Substitutions in a minibinder against 5-formyltetrahydrofolate cyclo-ligase

Target, a Bacillaceae 5-formyltetrahydrofolate cyclo-ligase: MNKKKMRETIKQQLTAMERPVYEQKSFDIAAKLYALAEWKQAKIIALTVSADFEVDTWQLIRFAWLNGKIVCVPKCSPDTKSMQFYQLERFSDLEKVYAGLYEPNPEKTTPIHSNELDLLVVPGLLFERKGFRIGFGGGYYDRFLSSYKGQTISLAFSIQLLEKLPVEKYDMPVQKIVTDKEIIIC

Starting binder, 68 residues: KKILFHETALNYAGLYDADDPDDPLNDPENMKKLMEFAKKLNAEADDDSSEEELEKALDDKIASLKSQ

The target's site includes a basic helix (Lys4, Arg7, Lys11), an exposed Tyr98, a glycine loop (Gly137, Gly138), and a patch where acidic Glu54 neighbours hydrophobic Leu101 and Phe136. Substitutions below are always in the binder, and each variant is built on the running best. All structures, gains, losses and ties are computed, not measured.

Note on Glu51Ser + Leu58Phe: predicted binding goes down. Both sit in the binder's third helix, where Glu51 forms a salt bridge with target Lys96 and Leu58 rests against target Tyr98. Lost charge or added bulk could be responsible, but no reliable pose emerges to tell us.

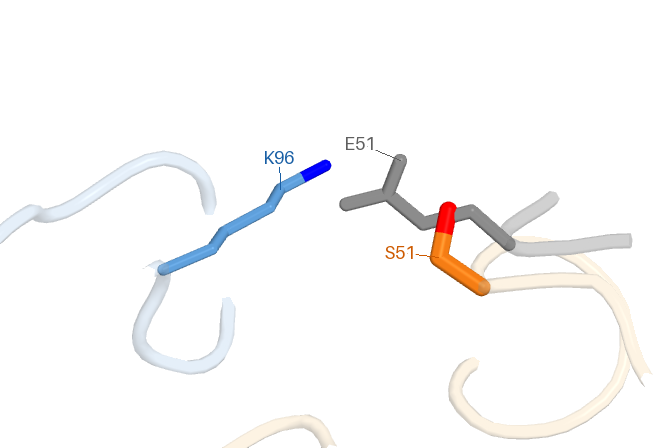
Glu51Ser beside target Lys96, with the old side chain gray, the new one orange and target residues blue. Only one of the repeated predictions is pictured each time, with dashes for its possible hydrogen bonds; the discussion ignores those that don't recur across predictions.

The Leu4Ile + Tyr12Arg variant's predicted affinity increases. Ile4, in the opening loop, keeps leucine's contacts, including a backbone hydrogen bond with target Tyr98. In the first helix, Arg12 gives up some of tyrosine's contacts but still lies against target Leu101 and Phe136, adding a salt bridge to Glu54 and a hydrogen bond to the Val49 backbone. A long chain with a charged tip plausibly suits this mixed patch, though neither substitution is isolated. Both are carried forward.

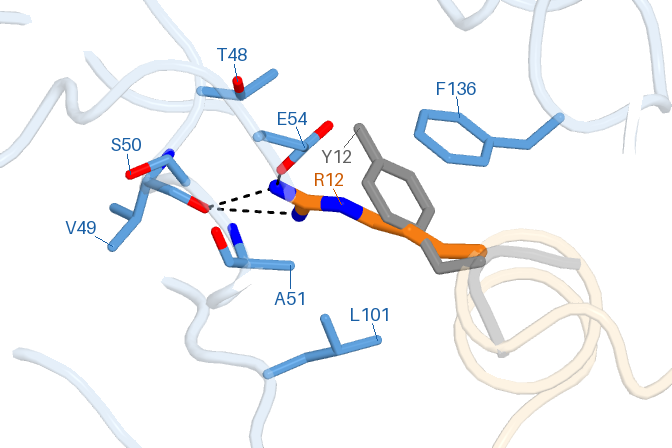
Tyr12Arg with target Val49, Glu54, Leu101 and Phe136.

Asp17Gln is predicted to outperform the running best. This loop position trades a salt bridge with target Arg7 for a hydrogen bond, and now packs against both Arg7 and Lys4. Binder Asp19 also gains a backbone hydrogen bond with target Gly137. The longer, neutral side chain may seat the loop better, and it stays.

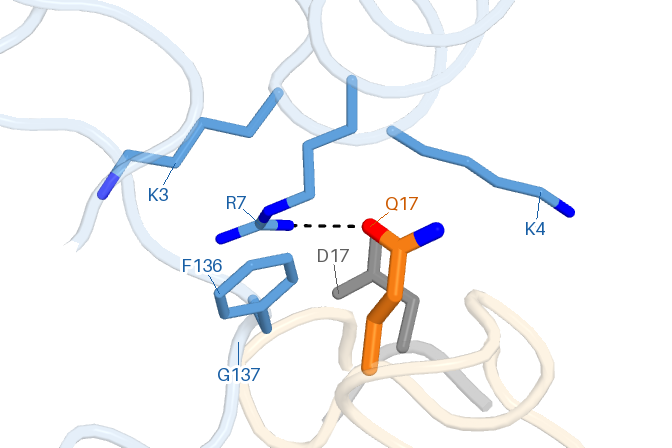
Asp17Gln with target Lys4, Arg7 and Gly137.

With Ile3Val + Phe5Tyr + Ala13Ile + Ala18Thr, modelled affinity falls sharply. Beforehand, binder Ile3 and Phe5 lean on target Tyr98, while the backbones of Ala13 and Ala18 hydrogen-bond to target Lys11 and Gly137. Branched side chains might disturb those backbone contacts, but without a trustworthy pose the cause stays open.

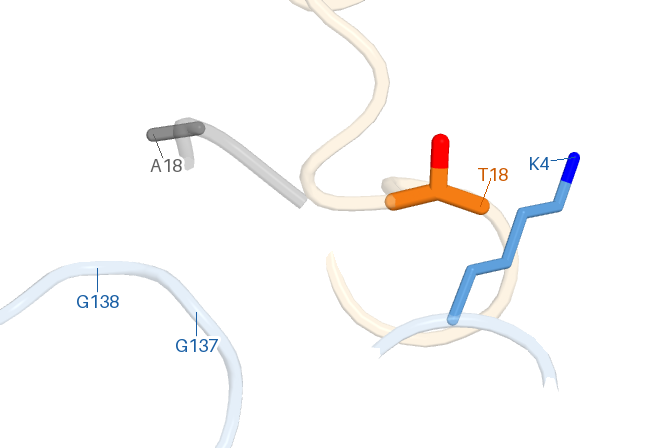
Ala18Thr, laid onto the earlier design's pose, near target Lys4, Gly137 and Gly138.

Given Asn11Arg, expected binding is essentially unaltered. Asparagine in the first helix only grazes target Phe136, Gly138 and Tyr140, whereas arginine packs against them and hydrogen-bonds to Tyr140. Losses elsewhere, including binder Glu7's salt bridge to target Lys81, may cancel the benefit. It is not kept here.

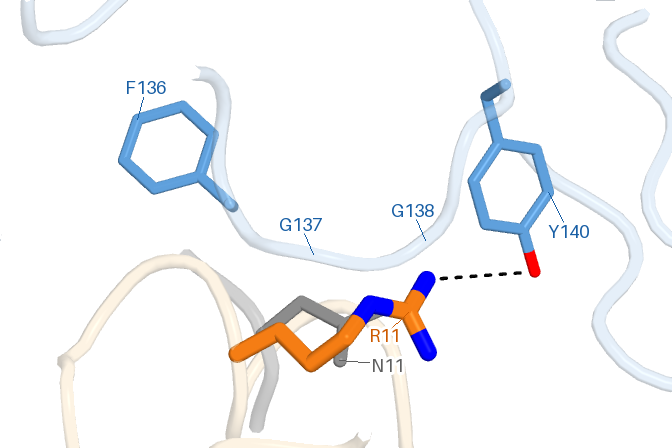
Asn11Arg with target Phe136, Gly138 and Tyr140.

Note on Asp46Ser: predicted binding stays put. Neither residue makes lasting contact with the target from this loop, which probably explains the tie. Asp46 remains.

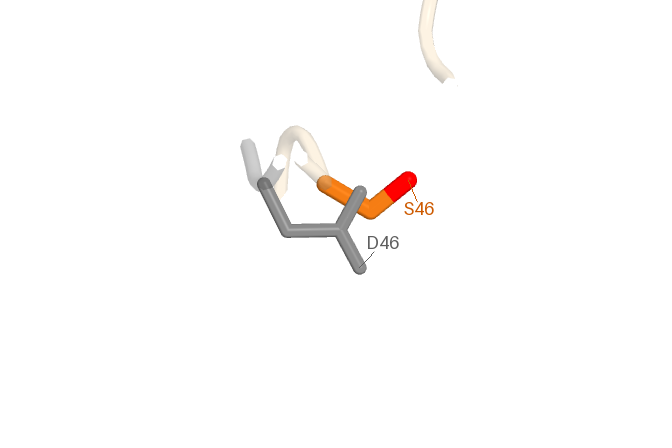
Asp46Ser, with no target residue close enough to draw.

The Ile4Leu + Asp19Glu variant's computed affinity decreases steeply. Leu4 makes the same contacts as isoleucine. Glu19, in the loop after the first helix, keeps the salt bridge to target Arg7 but loses the packing and backbone hydrogen bond with Gly137. Binder Arg12 also lets go of target Val49. I suspect the extra methylene at 19, although it is not tested alone.

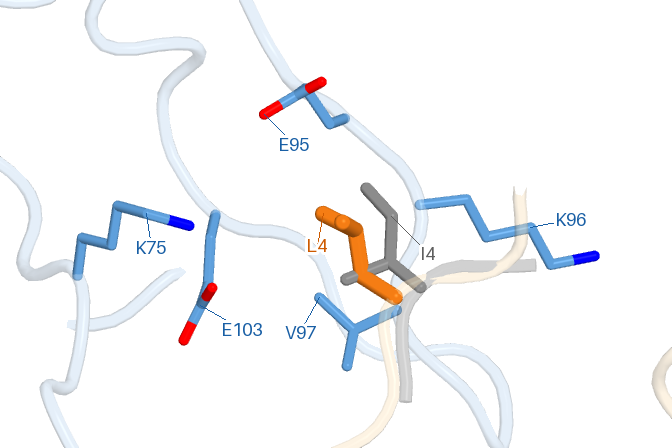
Ile4Leu with target Glu95, Lys96 and Val97.

Ala13Gly + Asp19Glu is predicted to underperform the running best by a wide margin. Gly13 loses the backbone hydrogen bond to target Lys11, and glycine tends to loosen helices. Glu19 again holds target Arg7 and loses Gly137, strengthening the suspicion that charge alone is insufficient there.

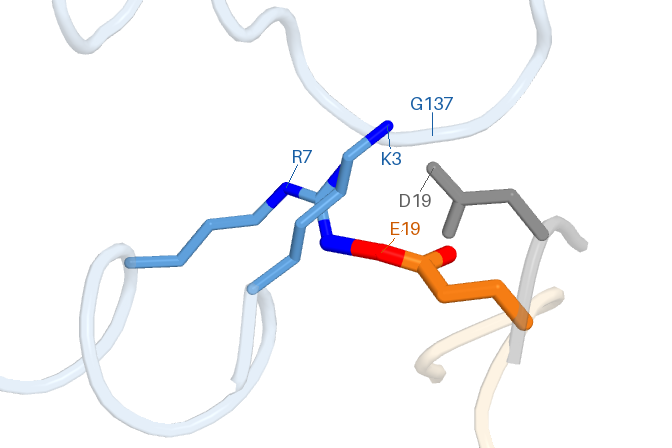
Asp19Glu with target Lys3, Arg7 and Gly137.

With Ile4Val + Arg12Met + Ala13Arg + Asp59Ala, predicted affinity falls a long way. Val4 preserves the existing contacts, and Arg13 adds a salt bridge to target Asp52 and contacts with Ala99 and Leu101. However, Met12 keeps the hydrophobic packing without the bonds to target Glu54 and Val49, and Ala59, in the third helix, cannot hydrogen-bond to target Tyr98. Those polar losses may outweigh the additions.

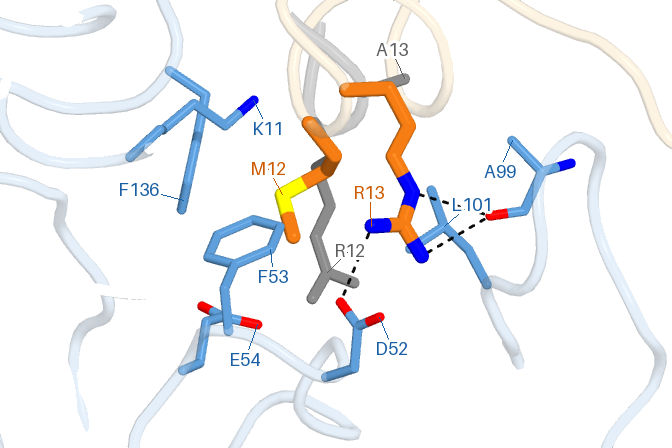
Arg12Met + Ala13Arg with target Lys11, Asp52, Glu54, Ala99, Leu101 and Phe136.

Given His6Asn + Asn11Arg + Ala13Ser + Leu15Arg, the model expects improved binding. Asn6 keeps the hydrogen bond to target Glu103 while shedding histidine's packing. Arg11 lies against target Gly138 and Tyr140, and Ser13 preserves the backbone bond to target Lys11. In the following loop, Arg15 packs on target Tyr98 as leucine does and adds a hydrogen bond to it. That is an attractive explanation, since Asn11Arg alone is neutral, but the credit belongs to the set. All four are carried forward.

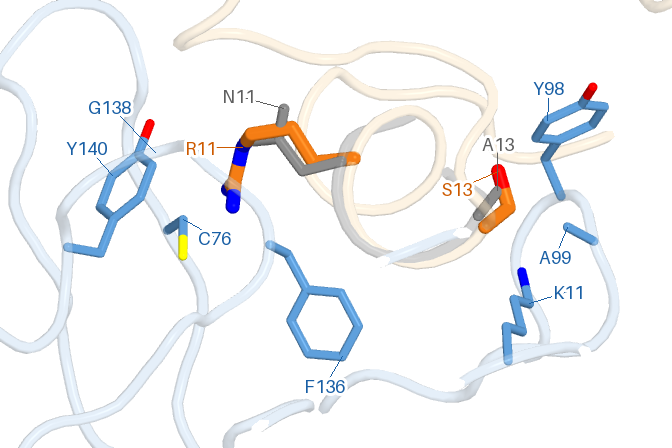
Asn11Arg + Ala13Ser with target Lys11, Tyr98, Gly138 and Tyr140.

Note on Asp19Trp: predicted binding goes down heavily. Tryptophan packs against target Lys4 and Arg7, but the salt bridge and the Gly137 contact disappear, and binder Gln17 loses its hold on those same basic residues. A bulky ring seems a poor substitute for a compact acid here.

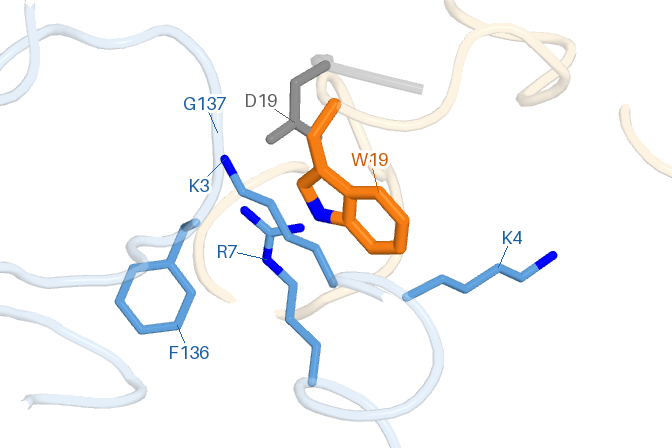
Asp19Trp with target Lys4, Arg7 and Gly137.

The Asp19Gln + Glu51Lys variant's modelled affinity decreases greatly. Gln19 still touches target Gly137 but offers Arg7 only a hydrogen bond. Lys51 puts a like charge beside target Lys96 and hardly contacts it. Both salt bridges are gone, and either loss could matter.

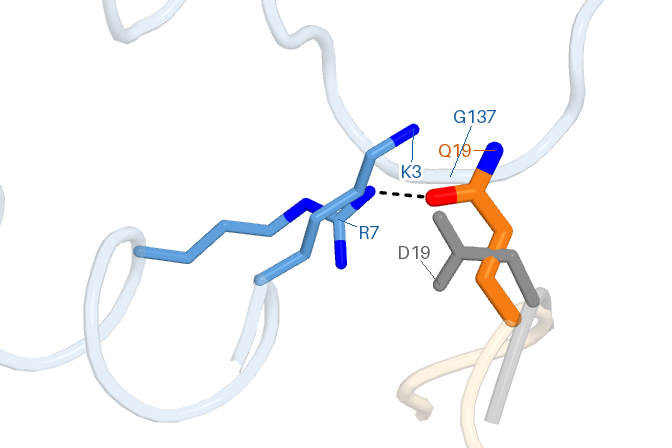
Asp19Gln with target Lys3, Arg7 and Gly137.

Asn26Ser is predicted to perform like the running best. This loop position has no persistent target contact before or after, so little effect is unsurprising. It is not adopted.

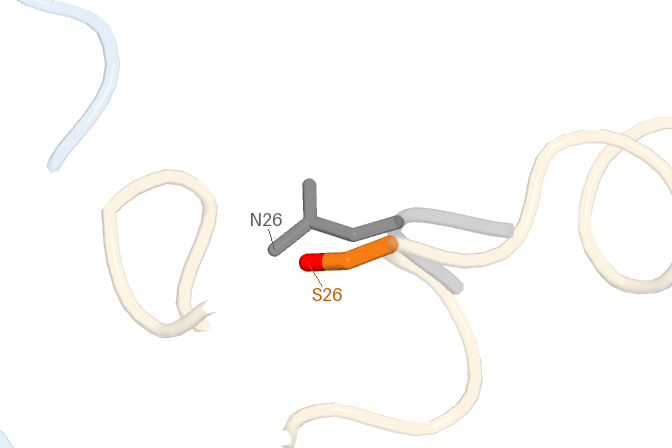
Asn26Ser, with no target residue in drawing range.

With Tyr16Trp + Asn26Ser, computed affinity stays about where it was. Ser26 remains off the interface, and either aromatic at loop position 16 merely brushes target Phe136. The larger ring apparently finds nothing more to grip, and neither substitution is kept.

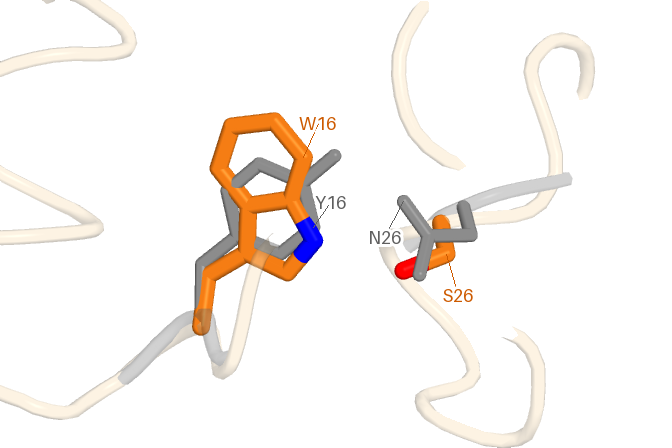
Tyr16Trp + Asn26Ser, with no target residue near enough to show.

Given Phe5Val + Asn6Tyr + Arg12Leu + Ala18Gln, expected binding is much diminished. The replaced residues include binder Phe5 against target Tyr98, Asn6 bonded to target Glu103, and Ala18 skimming the glycine loop. Leucine also cannot reproduce Arg12's salt bridge. No dependable pose results, so I cannot apportion the loss.

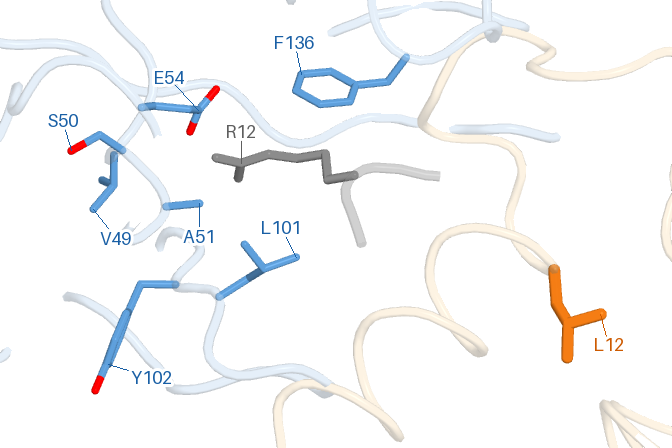
Arg12Leu, laid onto the earlier design's pose, near target Val49, Glu54, Leu101 and Phe136.

Note on Glu7Pro + Arg11Ile + Arg12Gln + Gln17Asp: predicted binding goes down markedly. In the first helix, Pro7 loses glutamate's hydrogen bond to target Tyr140, Ile11 shifts to target Phe136 and Gly137, and Gln12 retains only target Leu101. Asp17 restores the salt bridge to target Arg7, undoing an earlier favorable substitution. Several of these could contribute.

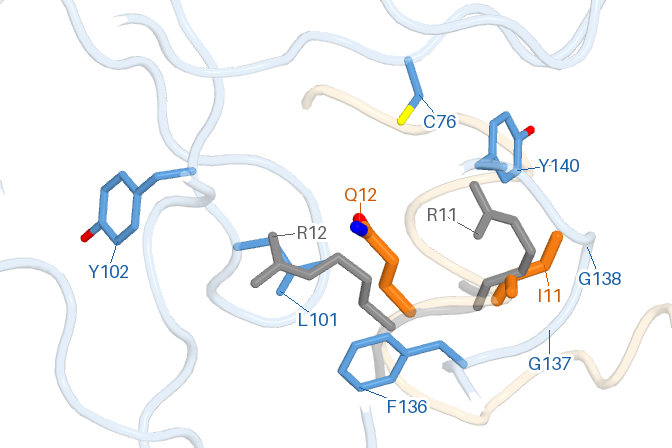
Arg12Gln + Arg11Ile with target Leu101, Phe136, Gly137 and Tyr140.

The Glu53Ala variant's predicted affinity is maintained. Although in the third helix, this position has no stable target contact with either side chain, so its charge appears dispensable. The running best is unchanged.

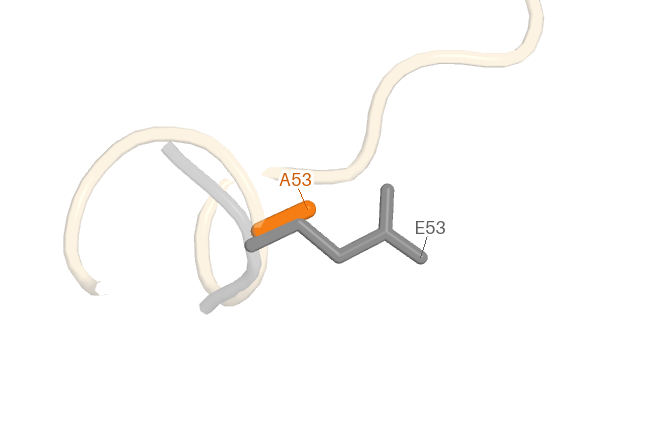
Glu53Ala, with no target residue close enough to appear.

The overall best carries Leu4Ile + His6Asn + Asn11Arg + Tyr12Arg + Ala13Ser + Leu15Arg + Asp17Gln. It is predicted to bind far better than the start, with a confidently modelled interface.

Final binder: KKIIFNETALRRSGRYQADDPDDPLNDPENMKKLMEFAKKLNAEADDDSSEEELEKALDDKIASLKSQ

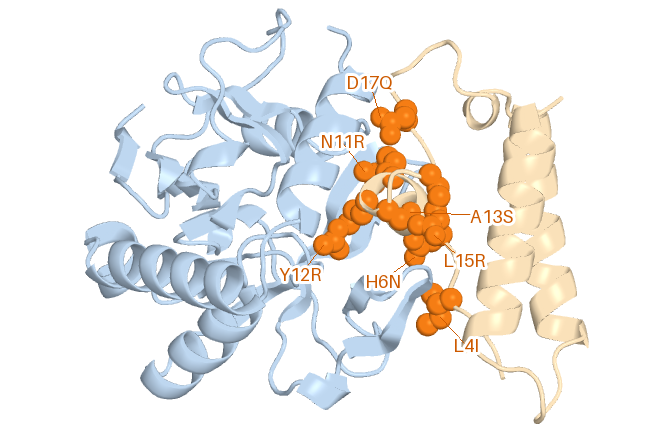
The final complex, with the target pale blue, the binder pale orange and side chains that differ from the start as orange spheres.

The predictions favor surrounding target Tyr98 with hydrophobic side chains (binder Ile3, Phe5, Ala9, Leu58) and hydrogen-bond partners (Arg15, Asp59 and the Ile4 backbone). At binder position 12 they favor arginine, which serves both target Glu54 and the hydrophobic Leu101 and Phe136. Against the target's basic helix, they prefer neutral glutamine at 17 and a short acid at 19 that reaches both Arg7 and Gly137. The best design also keeps a small residue at 13, with its backbone bonded to target Lys11, and an acid at 51 facing target Lys96.

They argue against replacing Asp19 or Arg12, and more tentatively Glu51: every such variant is predicted to bind worse, though only Asp19Trp is tested alone. The substitutions tried at peripheral binder positions 16, 26, 46 and 53 offer no predicted gain.